Biochemist: The target is 3-hydroxyacyl-ACP dehydratase from Actinomycetes.

Target sequence: MTQVVHDPSAAPGRTEAVASFPVDAGDPVFPGHYPGYPVLPGVYLIEYADRAVRAQPALAAGGPPVRLAAVERCRFLAPVYPGDVVTIALTAEDTEAGLRCTAKAATGRGPAADITLSYRREQAG

Starting minibinder: DDYFFYLLLIPLKEQDFEKLRIIKKYLKKDLSDEVYKAVFELMKEYMKENGYSEKLIKKFEEIMQ

Structural biologist: All structures and binding changes here are computed predictions, not laboratory measurements.

Biochemist: The first round swaps Asp30→Asn and Glu34→Lys in the binder. Asp30 hydrogen-bonds to target Tyr44, and Glu34 forms a salt bridge with target Arg54. In which direction does this push binding?

Structural biologist: Sharply downward, in the prediction, with no reliable bound arrangement. Lysine may be repelled by Arg54, though either swap could be responsible. The starting design remains the template, the one we build on.

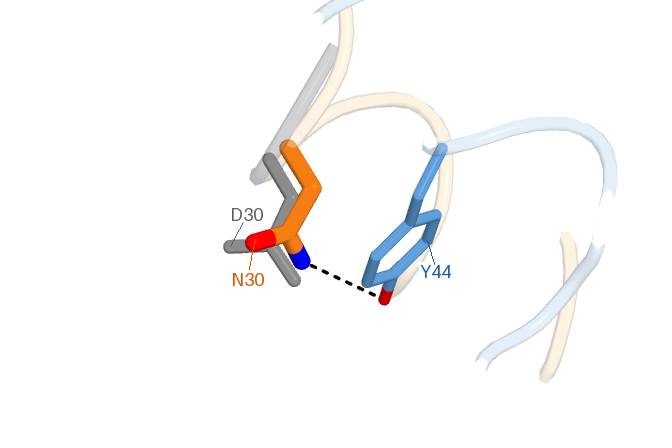
Asp30→Asn beside target Tyr44, with the old side chain gray, the new one orange and target residues blue. Only one of the repeated predictions is pictured each time, with dashes for its possible hydrogen bonds; the discussion ignores those that don't recur across predictions.

Biochemist: Is complex formation favoured or disfavoured by Phe4→Leu with Glu34→Gln? Phe4, in the first helix, rests against target Gly42, Val43, Ile46, Cys74 and Phe76; Glu34, in the third, pairs with Arg54.

Structural biologist: Neither; predicted binding is about the same, so the template stays. Leu4 loses Phe76 but gains a backbone hydrogen bond to Val43. Gln34 hydrogen-bonds to Arg54, suggesting that a neutral partner can replace the salt bridge.

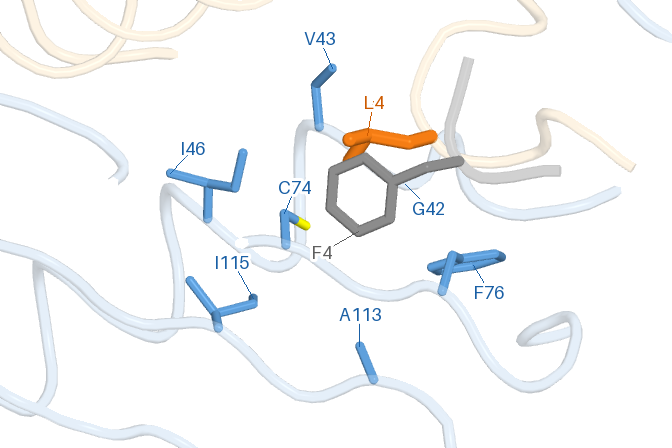
Phe4→Leu among target Gly42, Val43, Ile46, Cys74 and Phe76.

Biochemist: Take Phe4→His, Leu7→Phe and Leu31→Thr. Phe4 occupies that hydrophobic patch, Leu7 touches target His33, Tyr34 and Val39, and the loop's Leu31 meets target Tyr44 and Glu47. Is weaker binding predicted?

Structural biologist: Yes, much weaker binding is predicted. The binder cannot be placed with confidence, perhaps because two hydrophobic contact residues become polar.

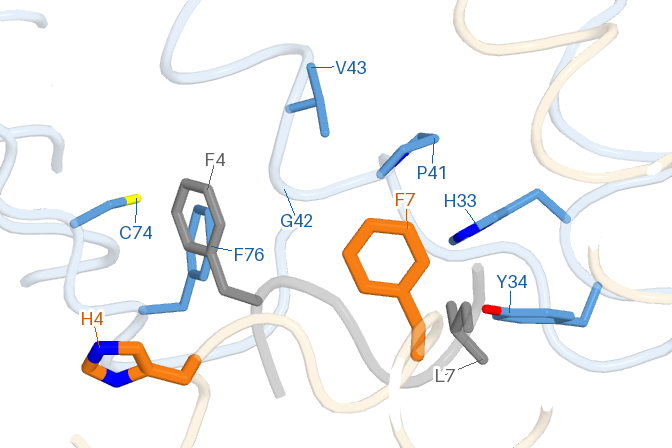
Leu7→Phe and Phe4→His near target His33, Tyr34, Cys74 and Phe76.

Biochemist: Now Leu7→Phe comes with Tyr26→Gln and Glu45→Asn. Leu7 lies by target His33, Tyr26 in the second helix covers target Pro28, Val29 and Gly32, and Glu45 has no lasting contact. Binding up, down or flat?

Structural biologist: Up, by prediction, and all three swaps enter the template. Phe7 sits against target His33 and Pro41, Gln26 only grazes the target, and Asn45 stays clear. An aromatic ring plausibly suits those histidine and proline rings, but the credit cannot be divided.

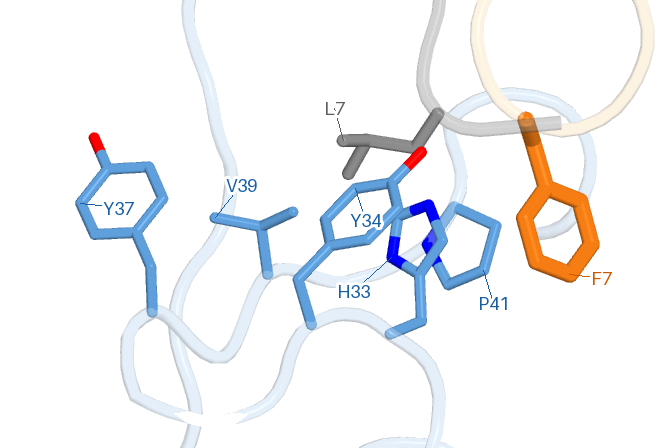
Leu7→Phe with target His33, Tyr34, Val39 and Pro41.

Biochemist: In the binder's third helix, Ala38 touches target Leu68, and Val39 touches target Val43 and Ile46. Which way do Ala38→Leu and Val39→Ser push binding?

Structural biologist: Nowhere; modelled binding stays put, as does the template. Leu38 extends along target Leu68 through Val71, while Ser39 loses Ile46. A gain and a loss may be cancelling.

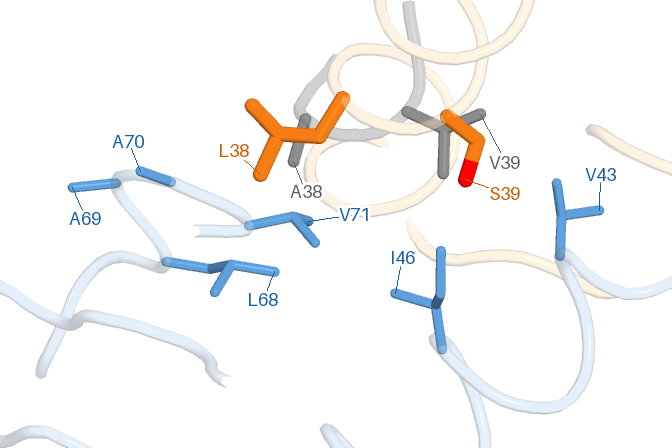
Ala38→Leu and Val39→Ser facing target Val43, Ile46, Leu68 and Val71.

Biochemist: Do Leu27→Val, Ser32→Asp and Glu34→Arg favour or disfavour the complex? Leu27 touches target Tyr44, Ser32's backbone hydrogen-bonds to target Glu47, and Glu34 pairs with target Arg54.

Structural biologist: It is strongly disfavoured in the prediction, and no convincing complex emerges. Repulsion is a reasonable guess: Asp32 would approach Glu47, and Arg34 would face Arg54.

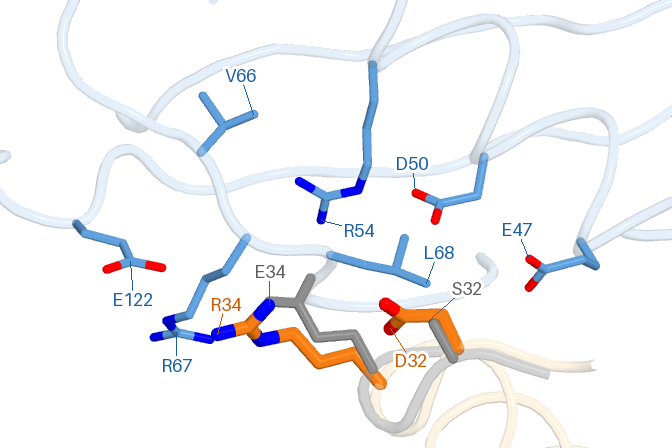
Glu34→Arg and Ser32→Asp near target Glu47, Asp50, Arg54 and Arg67.

Biochemist: Would Phe4→Tyr, Asp30→Asn and Ala38→Ile be expected to weaken binding? The old residues meet the target's hydrophobic patch, Tyr44 and Leu68, respectively.

Structural biologist: Yes, far weaker binding is expected. Asn30 retains Tyr44 and Ile38 reaches further, but Tyr4 keeps only target Phe76. Its hydroxyl may be hard to bury in that patch.

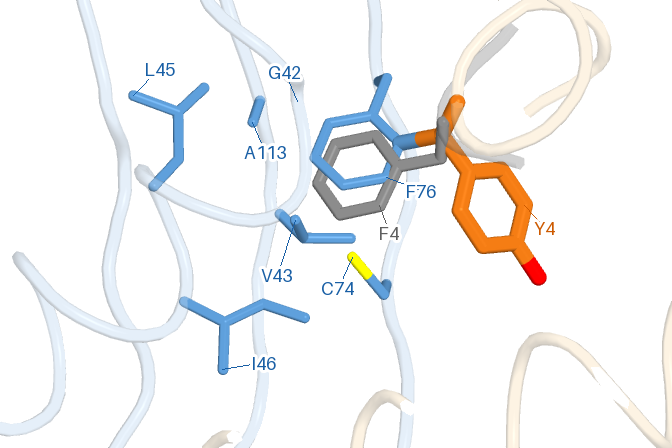
Phe4→Tyr with target Gly42, Ile46, Cys74 and Phe76.

Biochemist: Leu27 leans on target Tyr44, and Ala38 on target Leu68. Up, down or flat after Leu27→Trp and Ala38→Tyr?

Structural biologist: Far down, as modelled. Trp27 adds contacts, including a hydrogen bond to target His33, and Tyr38 bonds to target Val71's backbone. Yet binder Phe4 loses target Cys74 and Ala113, so the bulky rings may disturb the fit elsewhere.

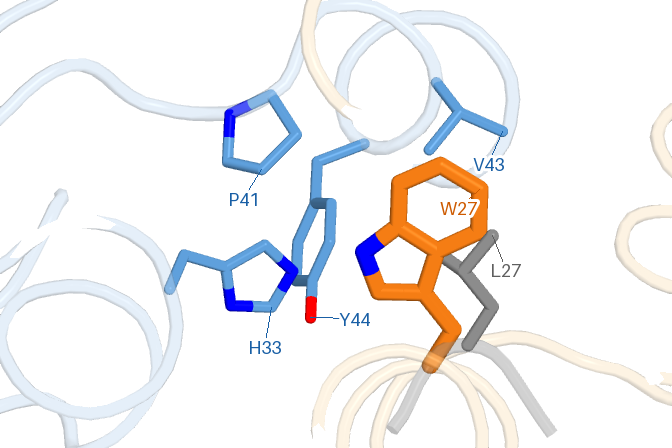
Leu27→Trp beside target His33, Pro41, Val43 and Tyr44.

Biochemist: Where do Phe4→Met, Leu31→Lys and Ser32→Tyr push binding? Phe4 sits in the hydrophobic patch, and both loop residues contact target Glu47.

Structural biologist: Steeply downward, the prediction says. Lysine near a glutamate looks attractive, but there is no trustworthy structure to show a pairing or single out a culprit.

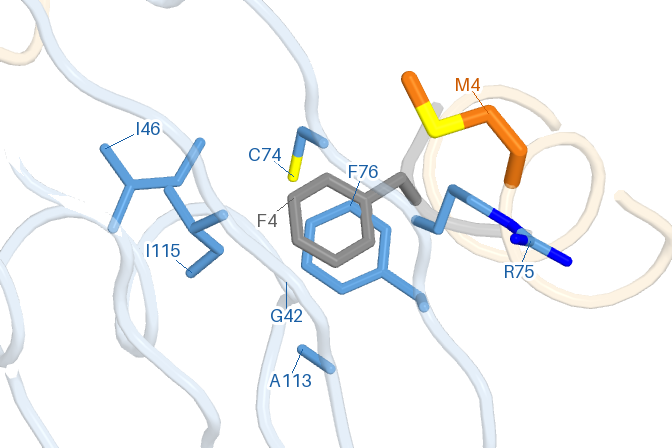
Phe4→Met amid target Ile46, Cys74, Phe76 and Ile115.

Biochemist: Is association favoured or disfavoured by Asp2→Trp, Phe7→Asn and Asp30→Leu? Asp2 brushes target Cys74 and Phe76, Phe7 meets target His33 and Pro41, and Asp30 hydrogen-bonds to target Tyr44.

Structural biologist: Heavily disfavoured, by prediction. Trp2 finds no stable partner, Asn7 hydrogen-bonds to His33 but loses Pro41, and Leu30 touches target Val29 and Tyr44 without the hydrogen bond. Losing that bond and the ring's packing could both matter.

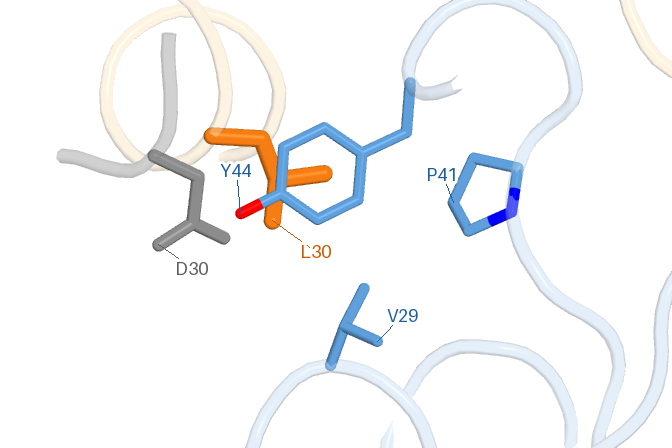
Asp30→Leu near target Val29, Pro41 and Tyr44.

Biochemist: Binder Tyr3 touches target Val39 and Phe76, while binder Lys24 has no persistent contact. Is poorer binding expected with Tyr3→Pro and Lys24→Gln?

Structural biologist: No, better binding is predicted, and both swaps join the template. Pro3 keeps Phe76, and Gln24 stays off the interface. Binder Phe5 now reaches target Cys74, and Phe7 reaches target Val29. Proline often suits the start of a helix and may settle this one, though Gln24 could contribute.

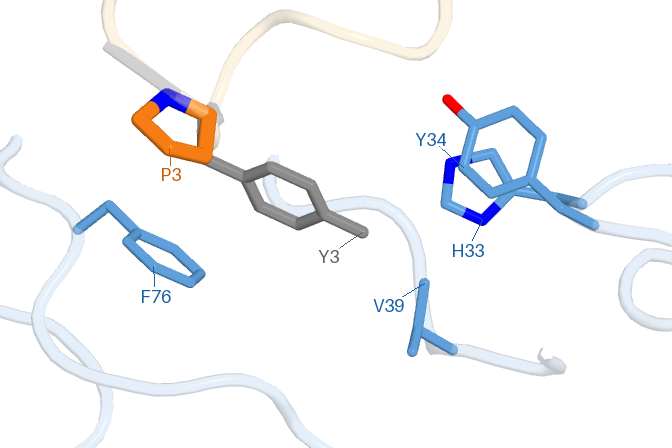
Tyr3→Pro with target His33, Tyr34, Val39 and Phe76.

Biochemist: Next are Phe4→Leu, Leu9→Val and Leu42→Tyr. Phe4 fills its patch, Leu9 has no regular partner, and Leu42 touches target Val71 and Cys74. Up, down or flat?

Structural biologist: Predicted binding goes down. The binder shifts: Tyr42 hydrogen-bonds to Cys74's backbone, Val9 skims target Tyr34, and Leu4 disengages. Leucine was tolerated at position 4 earlier, so its effect probably depends on the surrounding sequence.

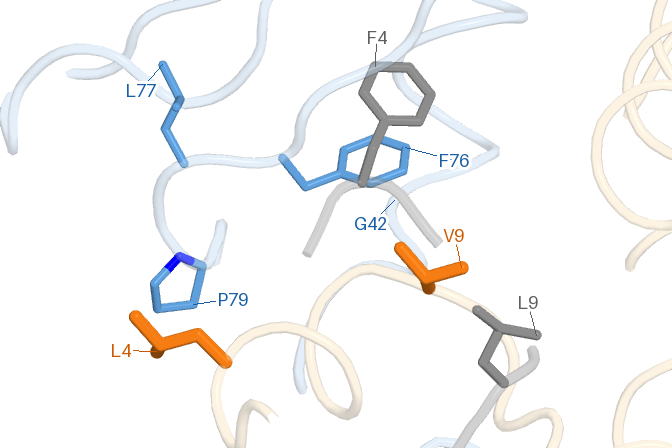
Phe4→Leu and Leu9→Val near target Gly42, Phe76 and Pro79, with the old binder superimposed on the new pose.

Biochemist: In which direction do Phe4→Tyr, Phe7→Trp and Asp30→Ala move binding? Phe4 holds the patch, Phe7 touches target Val29, His33 and Pro41, and Asp30 bonds to target Tyr44.

Structural biologist: Downward, as computed. Tyr4 leaves target Ile46 and Cys74 and hydrogen-bonds to the target backbone from Ala78 to Val80. Trp7 adds target Tyr34, and Ala30 loses the Tyr44 bond. The new polar contacts apparently fail to repay what is lost.

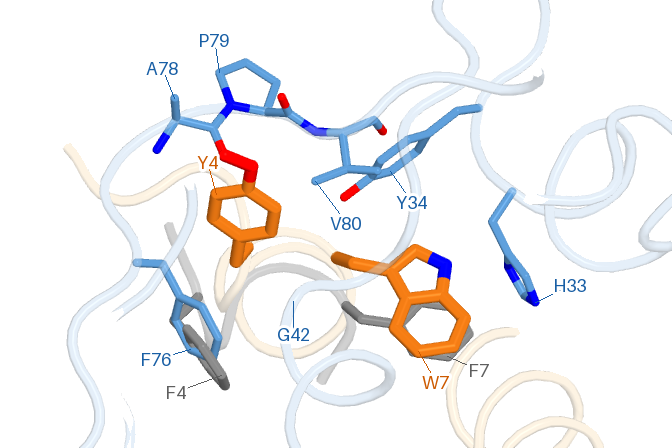
Phe4→Tyr and Phe7→Trp with target His33, Tyr34, Phe76, Ala78 and Val80.

Biochemist: Is the complex favoured or disfavoured by Phe7→Leu, Leu31→Phe and Val35→Gln? Phe7 adjoins target His33, Leu31 target Glu47, and Val35 target Ile46, Glu47 and Asp50.

Structural biologist: Greatly disfavoured, according to the prediction, with no dependable placement. The starting design docked with Leu7, so I suspect the larger residue at 31 or the polar one at 35.

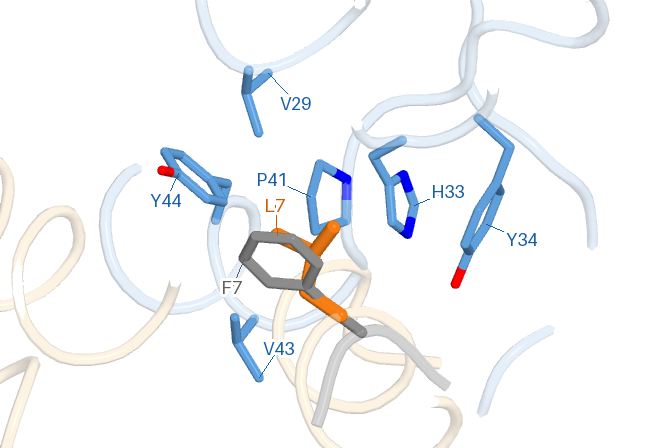
Phe7→Leu near target Val29, His33 and Pro41, with the variant superimposed on the earlier design's pose.

Biochemist: Would Phe4→Leu, Phe7→Tyr and Lys44→Ile be expected to weaken binding? The phenylalanines cover the target's hydrophobic patch and His33 region; binder Lys44 makes no steady contact.

Structural biologist: Yes, weaker binding is expected. Tyr7 hydrogen-bonds to His33 and Ile44 stays uninvolved, but Leu4 touches only target Gly42. Poorer filling of the patch may explain it in this combination.

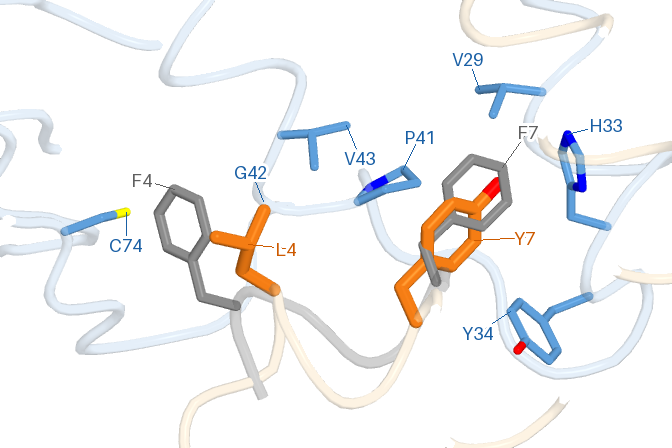
Phe4→Leu and Phe7→Tyr beside target His33, Pro41, Gly42 and Cys74.

Biochemist: Asp2 lightly touches target Cys74 through Phe76, and Gln26 grazes target Pro28 and Tyr44. Binding after Asp2→Glu and Gln26→Tyr: up, down or flat?

Structural biologist: Down, in the prediction. Glu2 has no steady partner, and the restored Tyr26 lies against target Pro28 and Val29. The binder shifts, taking Phe4 off target Gly42, Val43 and Ile46, which may outweigh the local gain.

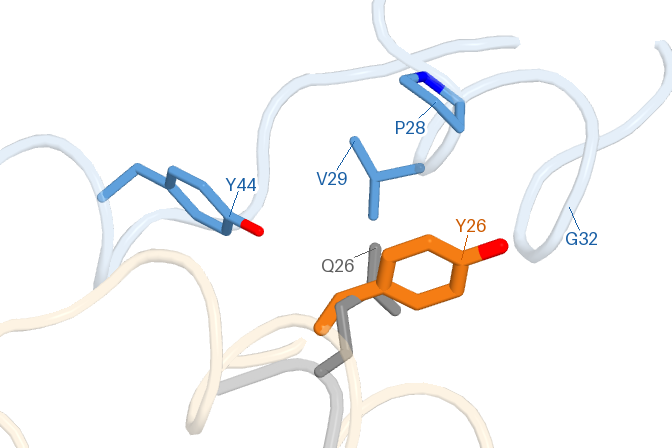
Gln26→Tyr with target Pro28, Val29, Gly32 and Tyr44.

Biochemist: Which way is binding pushed by Asp2→Asn, Phe7→Tyr and Lys19→Asn? Asp2 skims the target's Cys74 strand, Phe7 meets target Val29, His33 and Pro41, and Lys19 just reaches target Gly32.

Structural biologist: A long way downward, as modelled. Asn2 is free, Tyr7 moves to target Val39, and Asn19 meets target Tyr34. The binder again slides, and Phe4's loss of target Gly42 and Val43 is a possible cause.

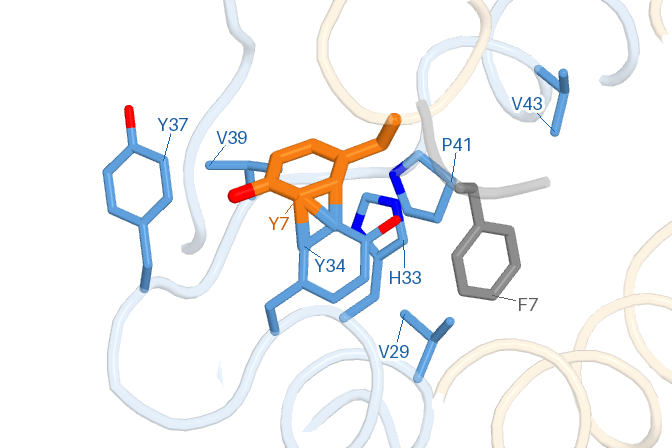
Phe7→Tyr among target His33, Tyr34, Val39 and Pro41.

Biochemist: Do Asp30→Ser, Leu31→Tyr and Leu42→His favour or disfavour association? Asp30 contacts target Tyr44, Leu31 target Glu47, and Leu42 target Val71 and Cys74.

Structural biologist: They are predicted to disfavour it strongly. The binder's position is too uncertain for contacts to explain why.

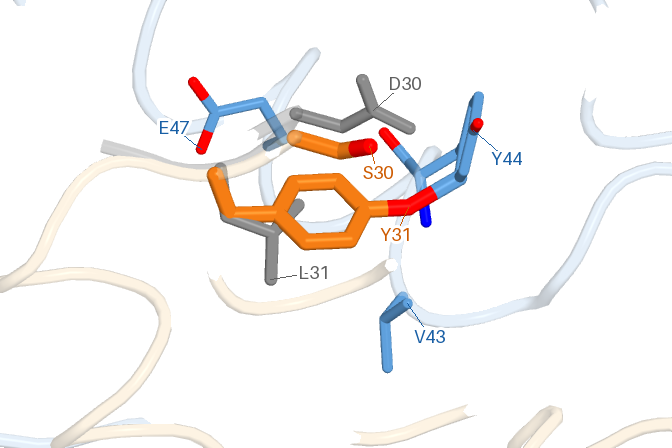
Leu31→Tyr and Asp30→Ser near target Val43, Tyr44 and Glu47.

Biochemist: Asp30 bonds to target Tyr44 but lies near the like-charged target Asp27, and Val35 touches target Ile46, Glu47 and Asp50. Is weaker binding predicted for Asp30→Asn with Val35→Met?

Structural biologist: Yes, far weaker binding is predicted. Asn30 keeps the hydrogen bond, and Met35 trades Glu47 for target Leu68. Binder Pro3, Phe4 and Phe5 all lose some contact, so the longer methionine may alter the seating, though Asn30 cannot be cleared.

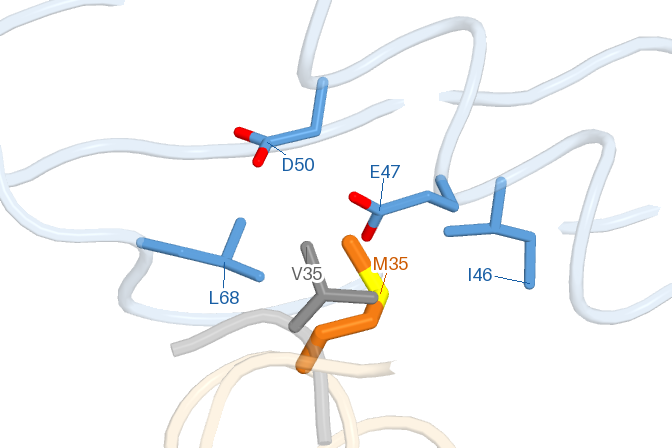
Val35→Met against target Ile46, Glu47, Asp50 and Leu68.

Biochemist: Which design comes out best overall?

Structural biologist: The template carrying Tyr3→Pro, Leu7→Phe, Lys24→Gln, Tyr26→Gln and Glu45→Asn. It is predicted to bind far better than the start, with a confidently modelled interface.

Final sequence: DDPFFYFLLIPLKEQDFEKLRIIQKQLKKDLSDEVYKAVFELMKNYMKENGYSEKLIKKFEEIMQ

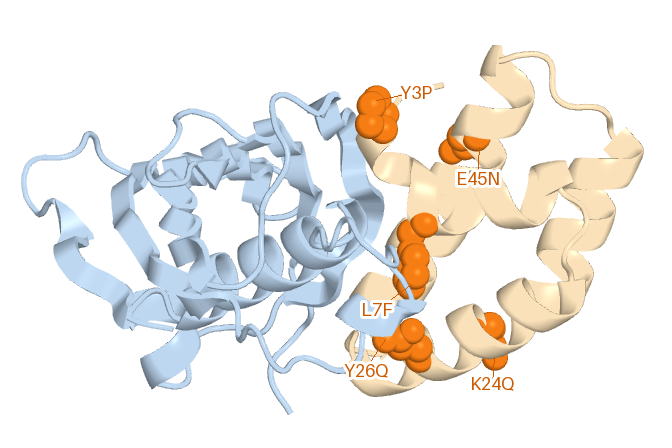
The final complex, with the target pale blue, the binder pale orange and side chains that differ from the start as orange spheres.

Biochemist: What does this target want from a binder?

Structural biologist: The predictions favour a first helix with Phe4 seated among target Gly42, Val43, Ile46, Cys74, Phe76 and Ile115, Phe7 against target Val29, His33 and Pro41, and Pro3 beside target Phe76. In the binder's middle, they favour Leu27 and Asp30 at target Tyr44, with Leu31 and Ser32's backbone at target Glu47. The third helix does well with Glu34, or a neutral hydrogen-bonding glutamine, facing target Arg54, and modest aliphatic side chains at 35, 38, 39 and 42 along target Ile46, Leu68 and Val71.

Since every swap comes with others, the warnings are inferences. The predictions argue against positive charge at binder position 34, polar or hydroxyl-bearing residues at 4 and 7, large rings at 27 and 38 together, and replacing Asp30 or Leu31. Above all, they favour keeping the existing hydrophobic fit over adding contacts that displace it.